# What a Small Helical Binder Needs on a VOC Domain Surface

The surface covered here is a mixed one, part oily and part charged. It belongs to a VOC domain-containing protein from Paenibacillus, and the binder is a 70-residue bundle of helices.

Target sequence: MAQKLTGQFGIMLRVRDLEQASSWYCLHLGFTLGPHDFHDFAELHINGRNVLHLLKSDGSTPMTEPNFGLYVNDAESLHKSLKESGVKVTDMIRRSDHAEFFVTDPDGNTLGLTQWF

Starting binder sequence: QSLREVVAAMARERLAKVPGVSEEDRRLILRYLESPSSTAFVEASAVVNKYSQELPEGRRLLQEYLRARQ

Backbone model:
Amino acid sequence: MAQKLTGQFGIMLRVRDLEQASSWYCLHLGFTLGPHDFHDFAELHINGRNVLHLLKSDGSTPMTEPNFGLYVNDAESLHKSLKESGVKVTDMIRRSDHAEFFVTDPDGNTLGLTQWF
Amino acid sequence: QSLREVVAAMARERLAKVPGVSEEDRRLILRYLESPSSTAFVEASAVVNKYSQELPEGRRLLQEYLRARQ
């Protein structure tokens, strides 16, 4: 029996300007730039693994309510840094076992950022 | 002396005073300041994120550049 899925993934986001978006994610959220062609796509990596796969939009509106989140080591510190940088963030939601907030990129894509205790 | 060259010279002087930052990492920041490009920006971003407590001015500079392009 052939197994067709490898278990590797890349979350696809549509952006209007791949250079601008890659720079934004790398600076504000700590991604590194992987394989790319700024006329077509860019892979954004964490610890050498593909996490985001940015696709050039043909003018369509990117997803404004994506159903995914990324884990962070220190949500309070990241939230403060992003807010001071003028990045659009929601208020922190704090629960007994996690803290989370949402960040919006320049194209309107929204990501959850969660620290598990 | 161009504005870019002045900014790079000031950054070189300040970077030389920051302990714990490797020579290669200093060179990546200076490369961006001297010859900006998206690839150089991403490399500089990795450095300022790695040394976020040691290089807060470098991070702020990159944030201002990014904001101006939006």

On the target, Cys26, Leu27, Leu33 and Phe38 offer greasy contact, while Ser22 and Ser23 add small polar groups. Glu19 and Glu84 bring negative charge, with Lys83, Ser85 and Gly86 beside Glu84. Every structure and every effect below is calculated from modelled interfaces; nothing has been measured at the bench.

Each trial mutates the best design so far. The starting design has no reliably placed pose, so its contacts cannot be described at first.

## Trial 1: Ser38 and Arg67

The mutations are lysine in place of Ser38, on the binder's helix 3, and serine in place of Arg67, on helix 4. The first adds a positive charge and the second removes one. What the old residues touch is unknown without a dependable pose.

Together they are predicted to diminish binding, and the starting design stays the best so far. The variant has no trustworthy pose either, so the contacts offer no explanation.

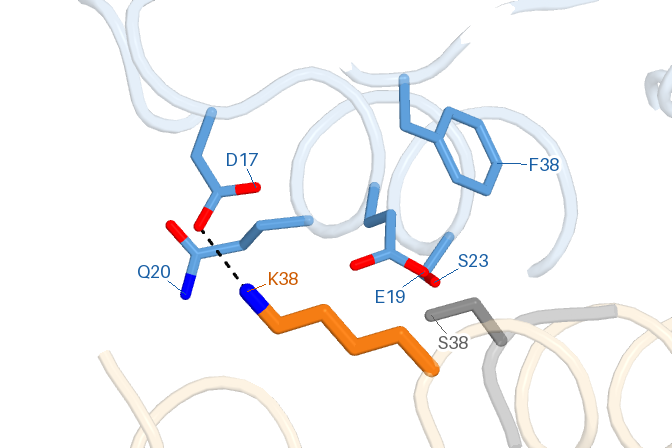
Lysine in place of the binder's Ser38 (old side chain gray, new one orange), with target residues Asp17, Glu19, Gln20, Ser23 and Phe38 in blue. In every panel, a dashed line is a polar contact in that particular model; only those that persist from model to model count as bonds in the text.

## Trial 2: Val42 and Gln63

Here glutamate replaces two residues: Val42 on helix 3 and Gln63 on helix 4. An oily side chain and a neutral polar one both become negative. The contacts of the originals are still undefined.

Predicted affinity falls, and neither mutation is kept. The new pose is also uncertain. Extra negative charge may sit poorly against a surface carrying Glu19 and Glu84, but this is only an inference.

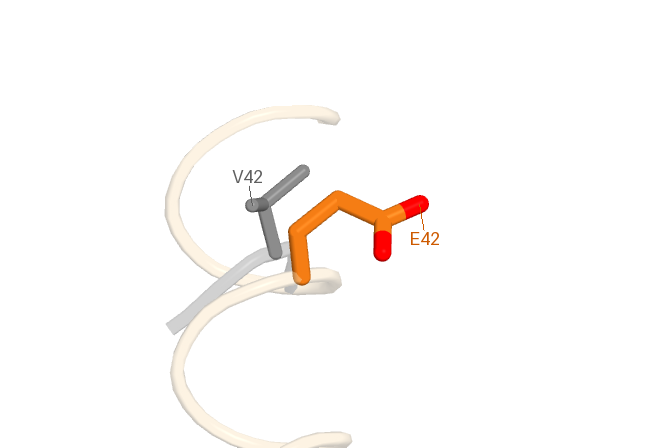
Glutamate in place of the binder's Val42, with the old binder laid onto the new pose and no target residue close enough to draw.

## Trial 3: Gln70

This trial makes a single mutation, lysine in place of Gln70, in the loop at the binder's end. It swaps a neutral polar side chain for a positive one, again with no dependable contacts to compare.

The change is predicted to diminish binding, so Gln70 stays. Because it is made alone, the result belongs to this mutation, but without a reliable pose the contacts cannot say why.

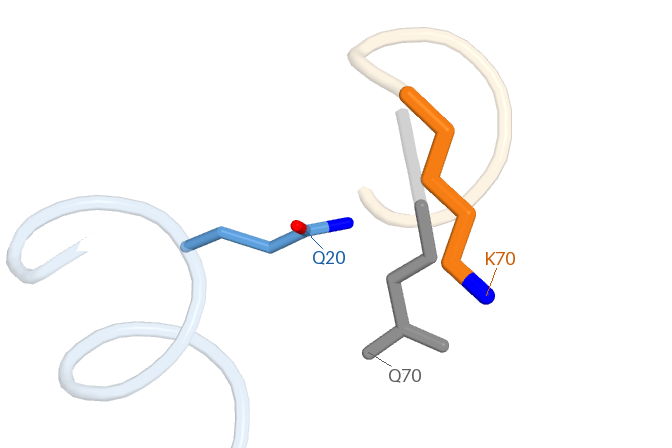
Lysine in place of the binder's Gln70, with the old binder laid onto the new pose and the target's Gln20 drawn.

## Trial 4: Ile29

Leucine in place of Ile29, on helix 2, moves one branch of an oily side chain without changing its size or polarity. The old residue's surroundings at the target are unknown.

The mutation is predicted to boost binding, and Leu29 is carried forward. The model now has a usable pose, in which Leu29 makes no steady contact with the target. Any benefit is therefore probably indirect, perhaps through packing within the binder.

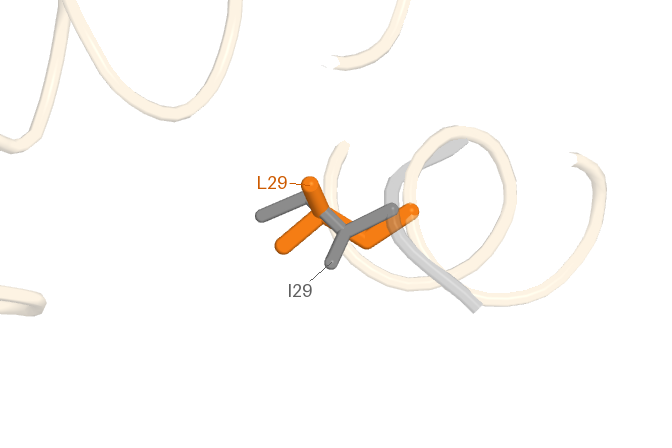
Leucine in place of the binder's Ile29, with no target residue close enough to draw.

## Trial 5: Phe41, Ser45 and Leu66

Three mutations come together: tyrosine in place of Phe41, leucine in place of Ser45 and serine in place of Leu66. On helix 3, Phe41 packs against the target's Ser23 and Leu27, and Ser45 against Leu27. On helix 4, Leu66 lies against Gln20, Ser23 and Trp24, and its backbone hydrogen-bonds to Gln20.

Predicted affinity drops steeply, and all three originals stay. The variant loses its dependable pose. Serine is smaller and less oily than leucine, so position 66 may cover the target less well, though the trial cannot separate the three.

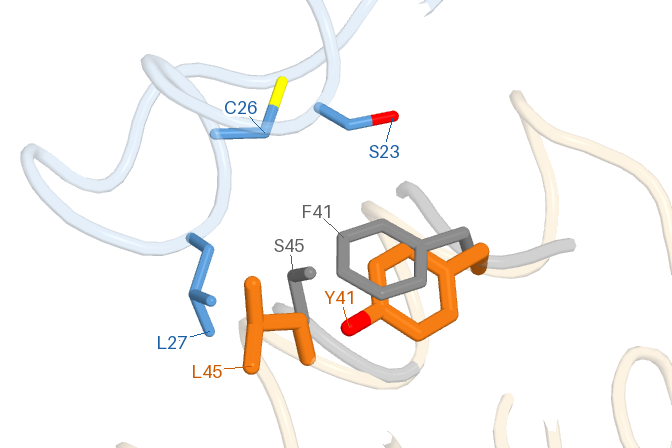
Leucine in place of Ser45 and tyrosine in place of Phe41 on the binder, laid onto the earlier design's pose, with target residues Ser23, Cys26 and Leu27.

## Trial 6: Lys17 and Glu54

Arginine in place of Lys17, on helix 1, keeps a positive charge. Glutamine in place of Glu54, in a loop, removes a negative one. Neither original residue has a steady contact with the target.

The pair is predicted to diminish binding severely and is set aside. No reliable pose remains, and since both sites lie away from the interface, the contacts do not account for so large a loss.

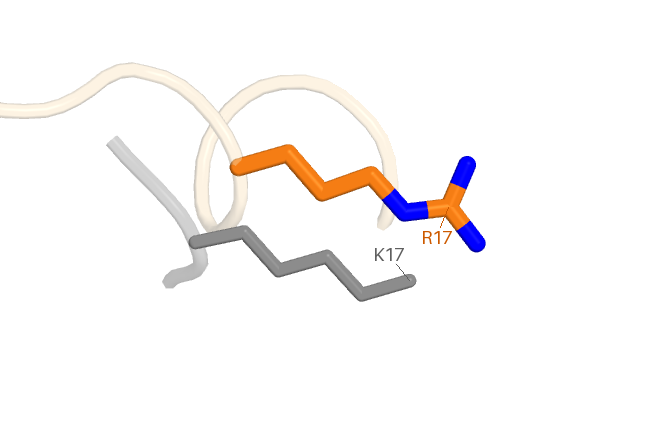
Arginine in place of the binder's Lys17, laid onto the earlier design's pose, with no target residue close enough to draw.

## Trial 7: Val7, Lys50 and Gln63

The mutations are leucine in place of Val7 on helix 1, arginine in place of Lys50 on helix 3 and arginine in place of Gln63 on helix 4. Only Gln63 has a steady target contact beforehand, packing against His28.

Predicted affinity rises, and all three mutations are carried forward. The binder shifts on the surface. Arg63 now packs on Glu84 and Ser85, while Leu7 and Arg50 make only slight contact with Leu27 and Thr32. Elsewhere, Arg4 gains a salt bridge with Glu19 and Thr39 a hydrogen bond to His36, while Asn49 loses its bond to the backbone of Cys26. Arginine's positive charge probably suits the ground beside Glu84, but the gain belongs to the trio.

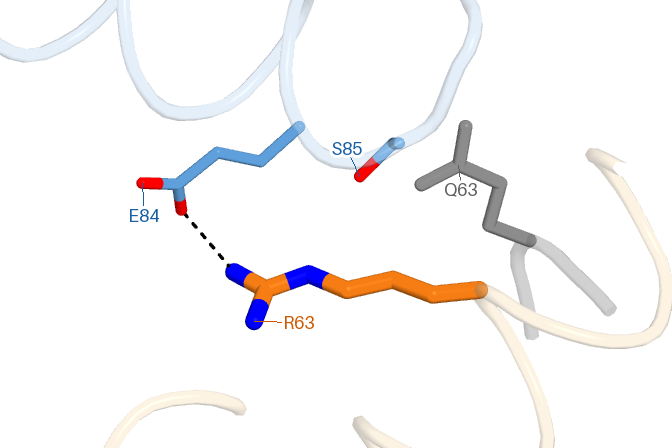
Arginine in place of the binder's Gln63, with the old binder laid onto the new pose and target residues Glu84 and Ser85 drawn.

## Trial 8: Leu3, Ala46 and Arg63

Valine takes the place of Leu3, aspartate of Ala46 and histidine of Arg63. Leu3, on helix 1, only grazes Ser23 and Leu27. Ala46, on helix 3, packs on Cys26 and Thr32, and Arg63 on Glu84 and Ser85.

The set is predicted to diminish binding by a wide margin, so the best design so far is unchanged. Its pose is no longer dependable. A charged aspartate is a likely misfit where small, uncharged alanine sat against Cys26, but the other two mutations may share the blame.

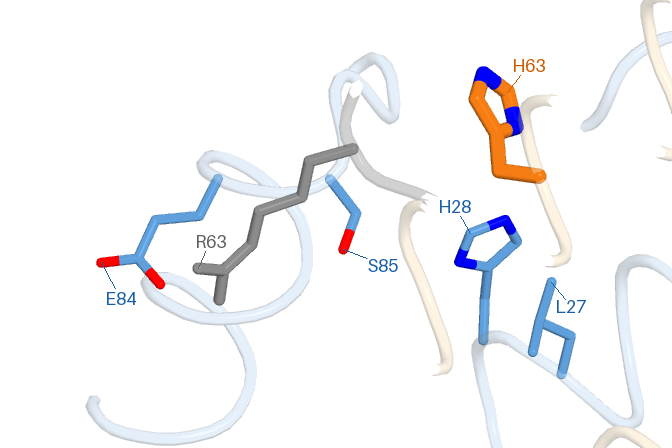
Histidine in place of the binder's Arg63, laid onto the earlier design's pose, with target residues Leu27, His28, Glu84 and Ser85.

## Trial 9: Val42, Arg59 and Leu66

This trial puts leucine in place of Val42, histidine in place of Arg59 and valine in place of Leu66. Val42 sits centrally on helix 3, against Glu19, Ser22, Ser23, Leu33 and Phe38. On helix 4, Arg59 forms a salt bridge with Glu84 and Leu66 packs on Ser85.

A large fall in predicted affinity follows, and none of the three is kept. No firm pose survives to show new contacts. Leucine is bulkier than valine and may crowd position 42, although weakening the charge at position 59 could matter as much.

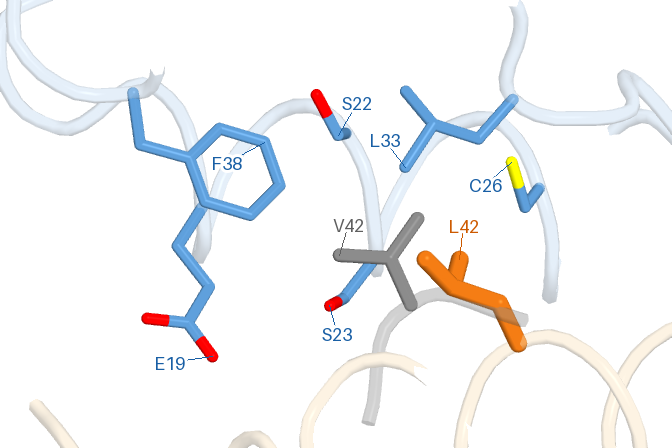
Leucine in place of the binder's Val42, with target residues Glu19, Ser22, Ser23, Cys26, Leu33 and Phe38.

## Trial 10: Arg4, Phe41 and Ala46

The mutations are leucine in place of Arg4, glycine in place of Phe41 and tyrosine in place of Ala46. Arg4, on helix 1, holds a salt bridge with Glu19. Phe41 packs on Glu19 and Ser23, and Ala46 on Cys26 and Thr32.

Binding is predicted to weaken greatly, and the originals remain. The pose becomes unreliable. Leucine cannot pair with Glu19 by charge, which is one plausible cause among three changes at contacting positions.

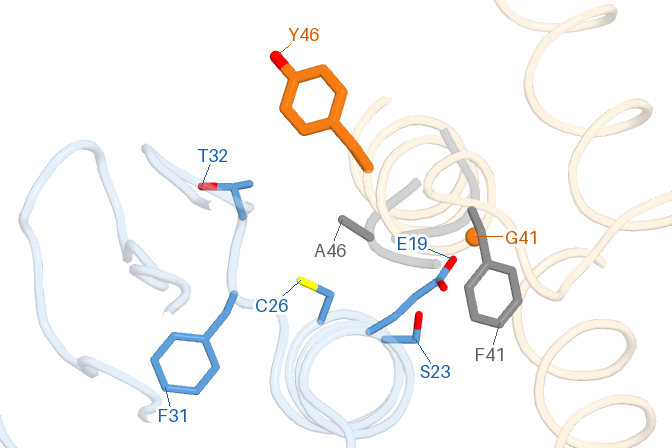
Tyrosine in place of Ala46 and glycine in place of Phe41 on the binder, with target residues Glu19, Ser23, Cys26, Phe31 and Thr32.

## Trial 11: Val48, Arg50 and Leu66

Threonine replaces Val48, glutamine replaces Arg50 and glutamate replaces Leu66. Val48 packs on Leu27 from helix 3, Arg50 touches Thr32 only lightly, and Leu66 rests on Ser85.

Predicted affinity falls heavily, and the mutations are dropped. Again the variant has no pose worth reading. Threonine is more polar than valine and probably a poorer partner for oily Leu27, but its share of the loss cannot be isolated.

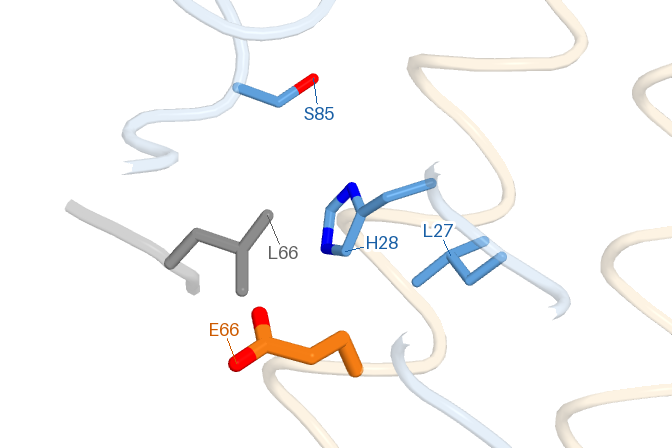
Glutamate in place of the binder's Leu66, laid onto the earlier design's pose, with target residues Leu27, His28 and Ser85.

## Trial 12: Tyr32

Phenylalanine in place of Tyr32, on helix 2, removes one hydroxyl group and keeps the aromatic ring. Tyr32 has no steady contact with the target.

This lone mutation is predicted to diminish binding, and Tyr32 stays. Phe32 does not touch the target either, yet the pose shifts. Arg4 loses its salt bridge with Glu19, Ser38 its packing on Phe38 and Thr39 its hydrogen bond to His36. Phe41 gains contact with Leu27, Val42 with Cys26, and Asn49 a bond to the backbone of Cys26. The lost charge pairing may contribute, but how position 32 moves the pose is unclear.

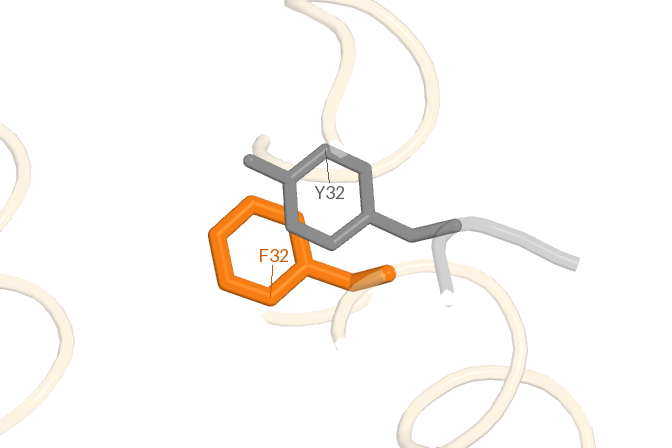
Phenylalanine in place of the binder's Tyr32, with no target residue close enough to draw.

## Trial 13: Ser38, Arg63 and Gln70

Tyrosine goes in place of Ser38, lysine in place of Arg63 and threonine in place of Gln70. Ser38 hydrogen-bonds to Glu19 and packs on Glu19 and Phe38. Arg63 packs on Glu84 and Ser85, while Gln70 packs on Gly86 and hydrogen-bonds to its backbone.

The trio is predicted to diminish binding drastically and goes no further. It leaves no dependable pose. Tyrosine is far larger than serine and may not fit beside Glu19 and Phe38. Lysine keeps the positive charge at 63, so loss of charge there is not the explanation.

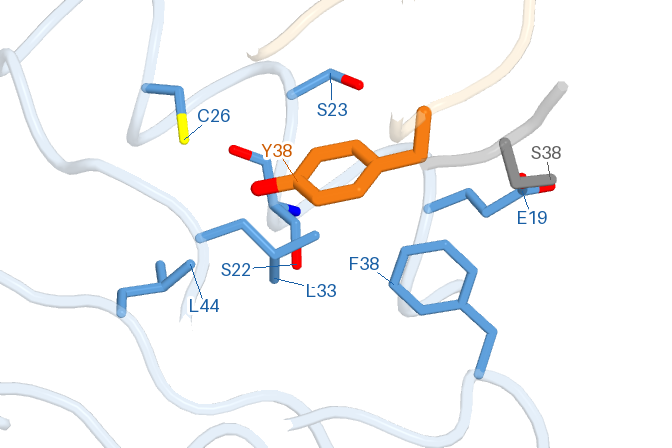
Tyrosine in place of the binder's Ser38, with target residues Glu19, Ser22, Ser23, Cys26, Leu33, Phe38 and Leu44.

## Trial 14: Arg14 and Tyr65

Methionine in place of Arg14, on helix 1, exchanges a charge for an oily chain. Phenylalanine in place of Tyr65, on helix 4, drops a hydroxyl. Neither original has a steady target contact.

The pair is predicted to boost binding, and both mutations join the best design so far. Met14 and Phe65 do not contact the target steadily either, and the one change noted at the interface is a loss, Asn49's packing on Gly30. The contacts therefore do not explain the gain.

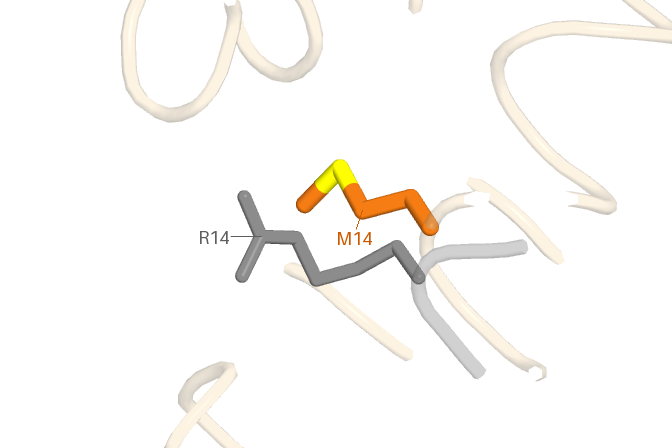
Methionine in place of the binder's Arg14, with no target residue close enough to draw.

## Trial 15: Val42, Ser45 and Asn49

Three neighbors on helix 3 change: isoleucine in place of Val42, leucine in place of Ser45 and arginine in place of Asn49. Val42 packs on Glu19, Ser22, Ser23, Leu33 and Phe38. Ser45 hydrogen-bonds to Ser23 and packs on Ser23 and Leu27. Asn49 packs on Leu27, and its side chain hydrogen-bonds to that residue's backbone.

Predicted affinity plunges, and all three originals are retained. The pose is no longer trustworthy. Leucine cannot replace the side-chain hydrogen bond of Ser45, a probable cost, though the two other larger side chains may also hurt.

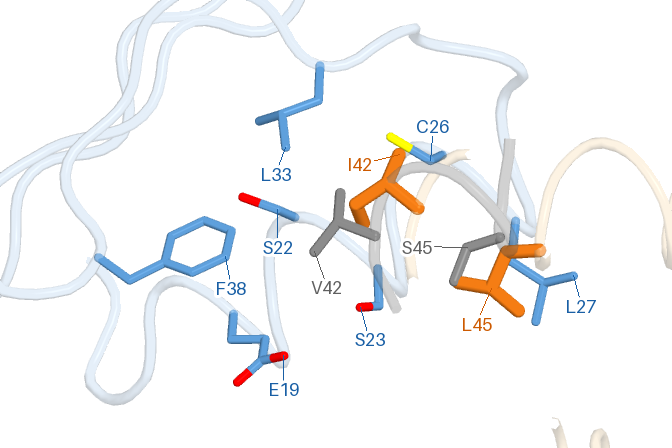
Isoleucine in place of Val42 and leucine in place of Ser45 on the binder, with target residues Glu19, Ser22, Ser23, Cys26, Leu27, Leu33 and Phe38.

## Trial 16: Leu28

Alanine in place of Leu28, on helix 2, trims an oily side chain to a stub. Leu28 has no steady contact with the target.

Predicted affinity is essentially unchanged, and Leu28 is kept. Ala28 makes no steady contact either, which fits a position that plays little direct part in binding.

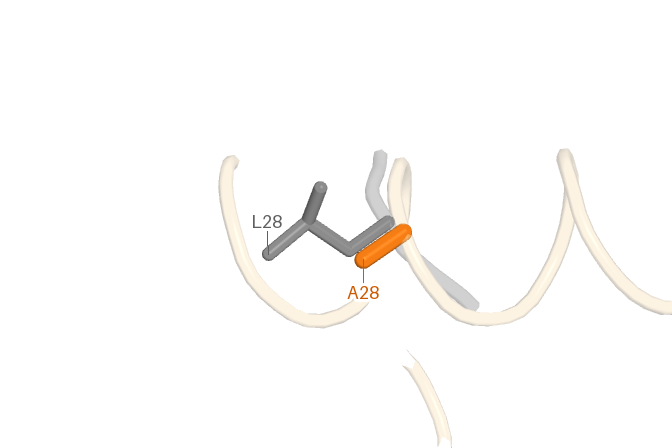
Alanine in place of the binder's Leu28, with no target residue close enough to draw.

## Trial 17: Ser37, Glu54 and Leu61

The mutations are aspartate in place of Ser37 and glutamine in place of Glu54, both in loops, and arginine in place of Leu61 on helix 4. None of the originals touches the target steadily.

Together they are predicted to boost binding, and all three are carried forward. The new residues also stay clear of steady contact, and Ala46 loses its packing on Thr32. The interface offers no reason for the gain. Glutamine at 54 also appears in trial 6, in a losing pair, so its effect may depend on its companions or on the rest of the design.

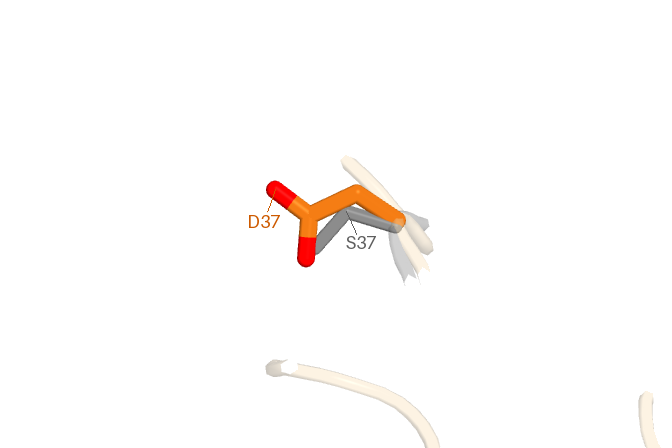
Aspartate in place of the binder's Ser37, with no target residue close enough to draw.

## Trial 18: Arg4, Glu43 and Ala46

Glutamine replaces both Arg4 and Glu43, and valine replaces Ala46. Arg4 forms its salt bridge with Glu19, Glu43 merely brushes Leu33, and Ala46 packs on Cys26.

The combination is predicted to diminish binding, so the design from trial 17 remains the best so far. Gln4 hydrogen-bonds to Gln20 instead, Gln43 packs on Leu33, and Val46 reaches both Cys26 and Thr32. Phe41 also gains contact with Gln20, but Arg67 loses its hydrogen bond to the backbone of Glu84. More packing does not make up the difference; the lost charge pairing with Glu19 is a likely part of the cost.

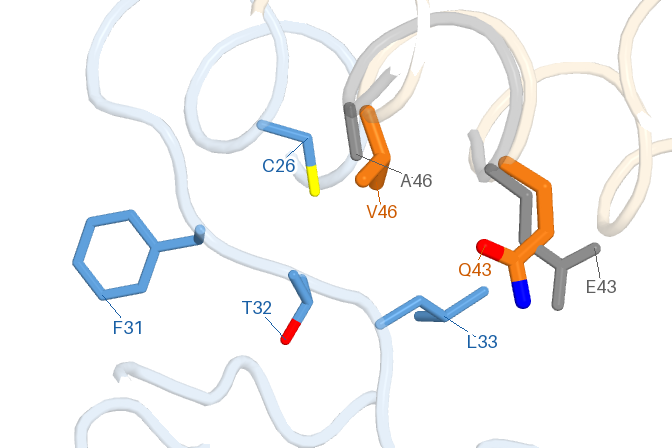
Valine in place of Ala46 and glutamine in place of Glu43 on the binder, with target residues Cys26, Phe31, Thr32 and Leu33.

## The best design overall

The design that emerges from trial 17 is the best of all, with predicted affinity far above the start and a confidently modelled interface.

Best binder sequence: QSLREVLAAMAREMLAKVPGVSEEDRRLLLRYLESPDSTAFVEASAVVNRYSQQLPEGRRRLREFLRARQ

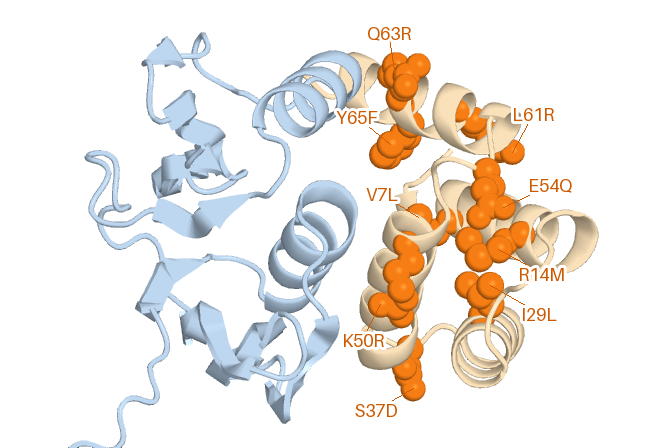
The whole final complex, with the target pale blue, the binder pale orange and the side chains that differ from the start shown as orange spheres.

## What this target wants from a binder

The predictions favor a binder whose helix 3 lies along the oily and small polar part of the surface. Val42 is at its center, touching Glu19, Ser22, Ser23, Leu33 and Phe38. Glutamate, leucine and isoleucine there all appear in losing trials, always with companions, so a compact oily side chain is the cautious choice. Phe41 adds aromatic cover over Glu19 and Ser23, and Val48 oily contact with Leu27.

Small and polar side chains matter on the same helix. Ser38 bonds to Glu19, Ser45 to Ser23, Thr39 to His36, and Asn49 to the backbone of Leu27. Larger replacements at 38, 45 and 49 occur only in losing combinations. Ala46 sits on Cys26, and aspartate, tyrosine and valine there fare no better, though never tested alone.

At the edges, positive charge suits the target's acidic residues. Arg4 pairs with Glu19 and Arg63 with Glu84, while Arg67 packs on Glu84 and hydrogen-bonds to the backbone of Lys83 and Glu84. Arginine is the favored choice at these positions; lysine at 63 appears only in a losing trio.

The things to avoid are added negative charge facing Glu19 and Glu84, bulk where helix 3 sits close, and the loss of Arg4's charge. Positions away from the interface deserve care too. Leucine at 29 helps on its own, phenylalanine at 32 hurts on its own, and alanine at 28 changes little, so a residue need not touch the target to alter the predicted result.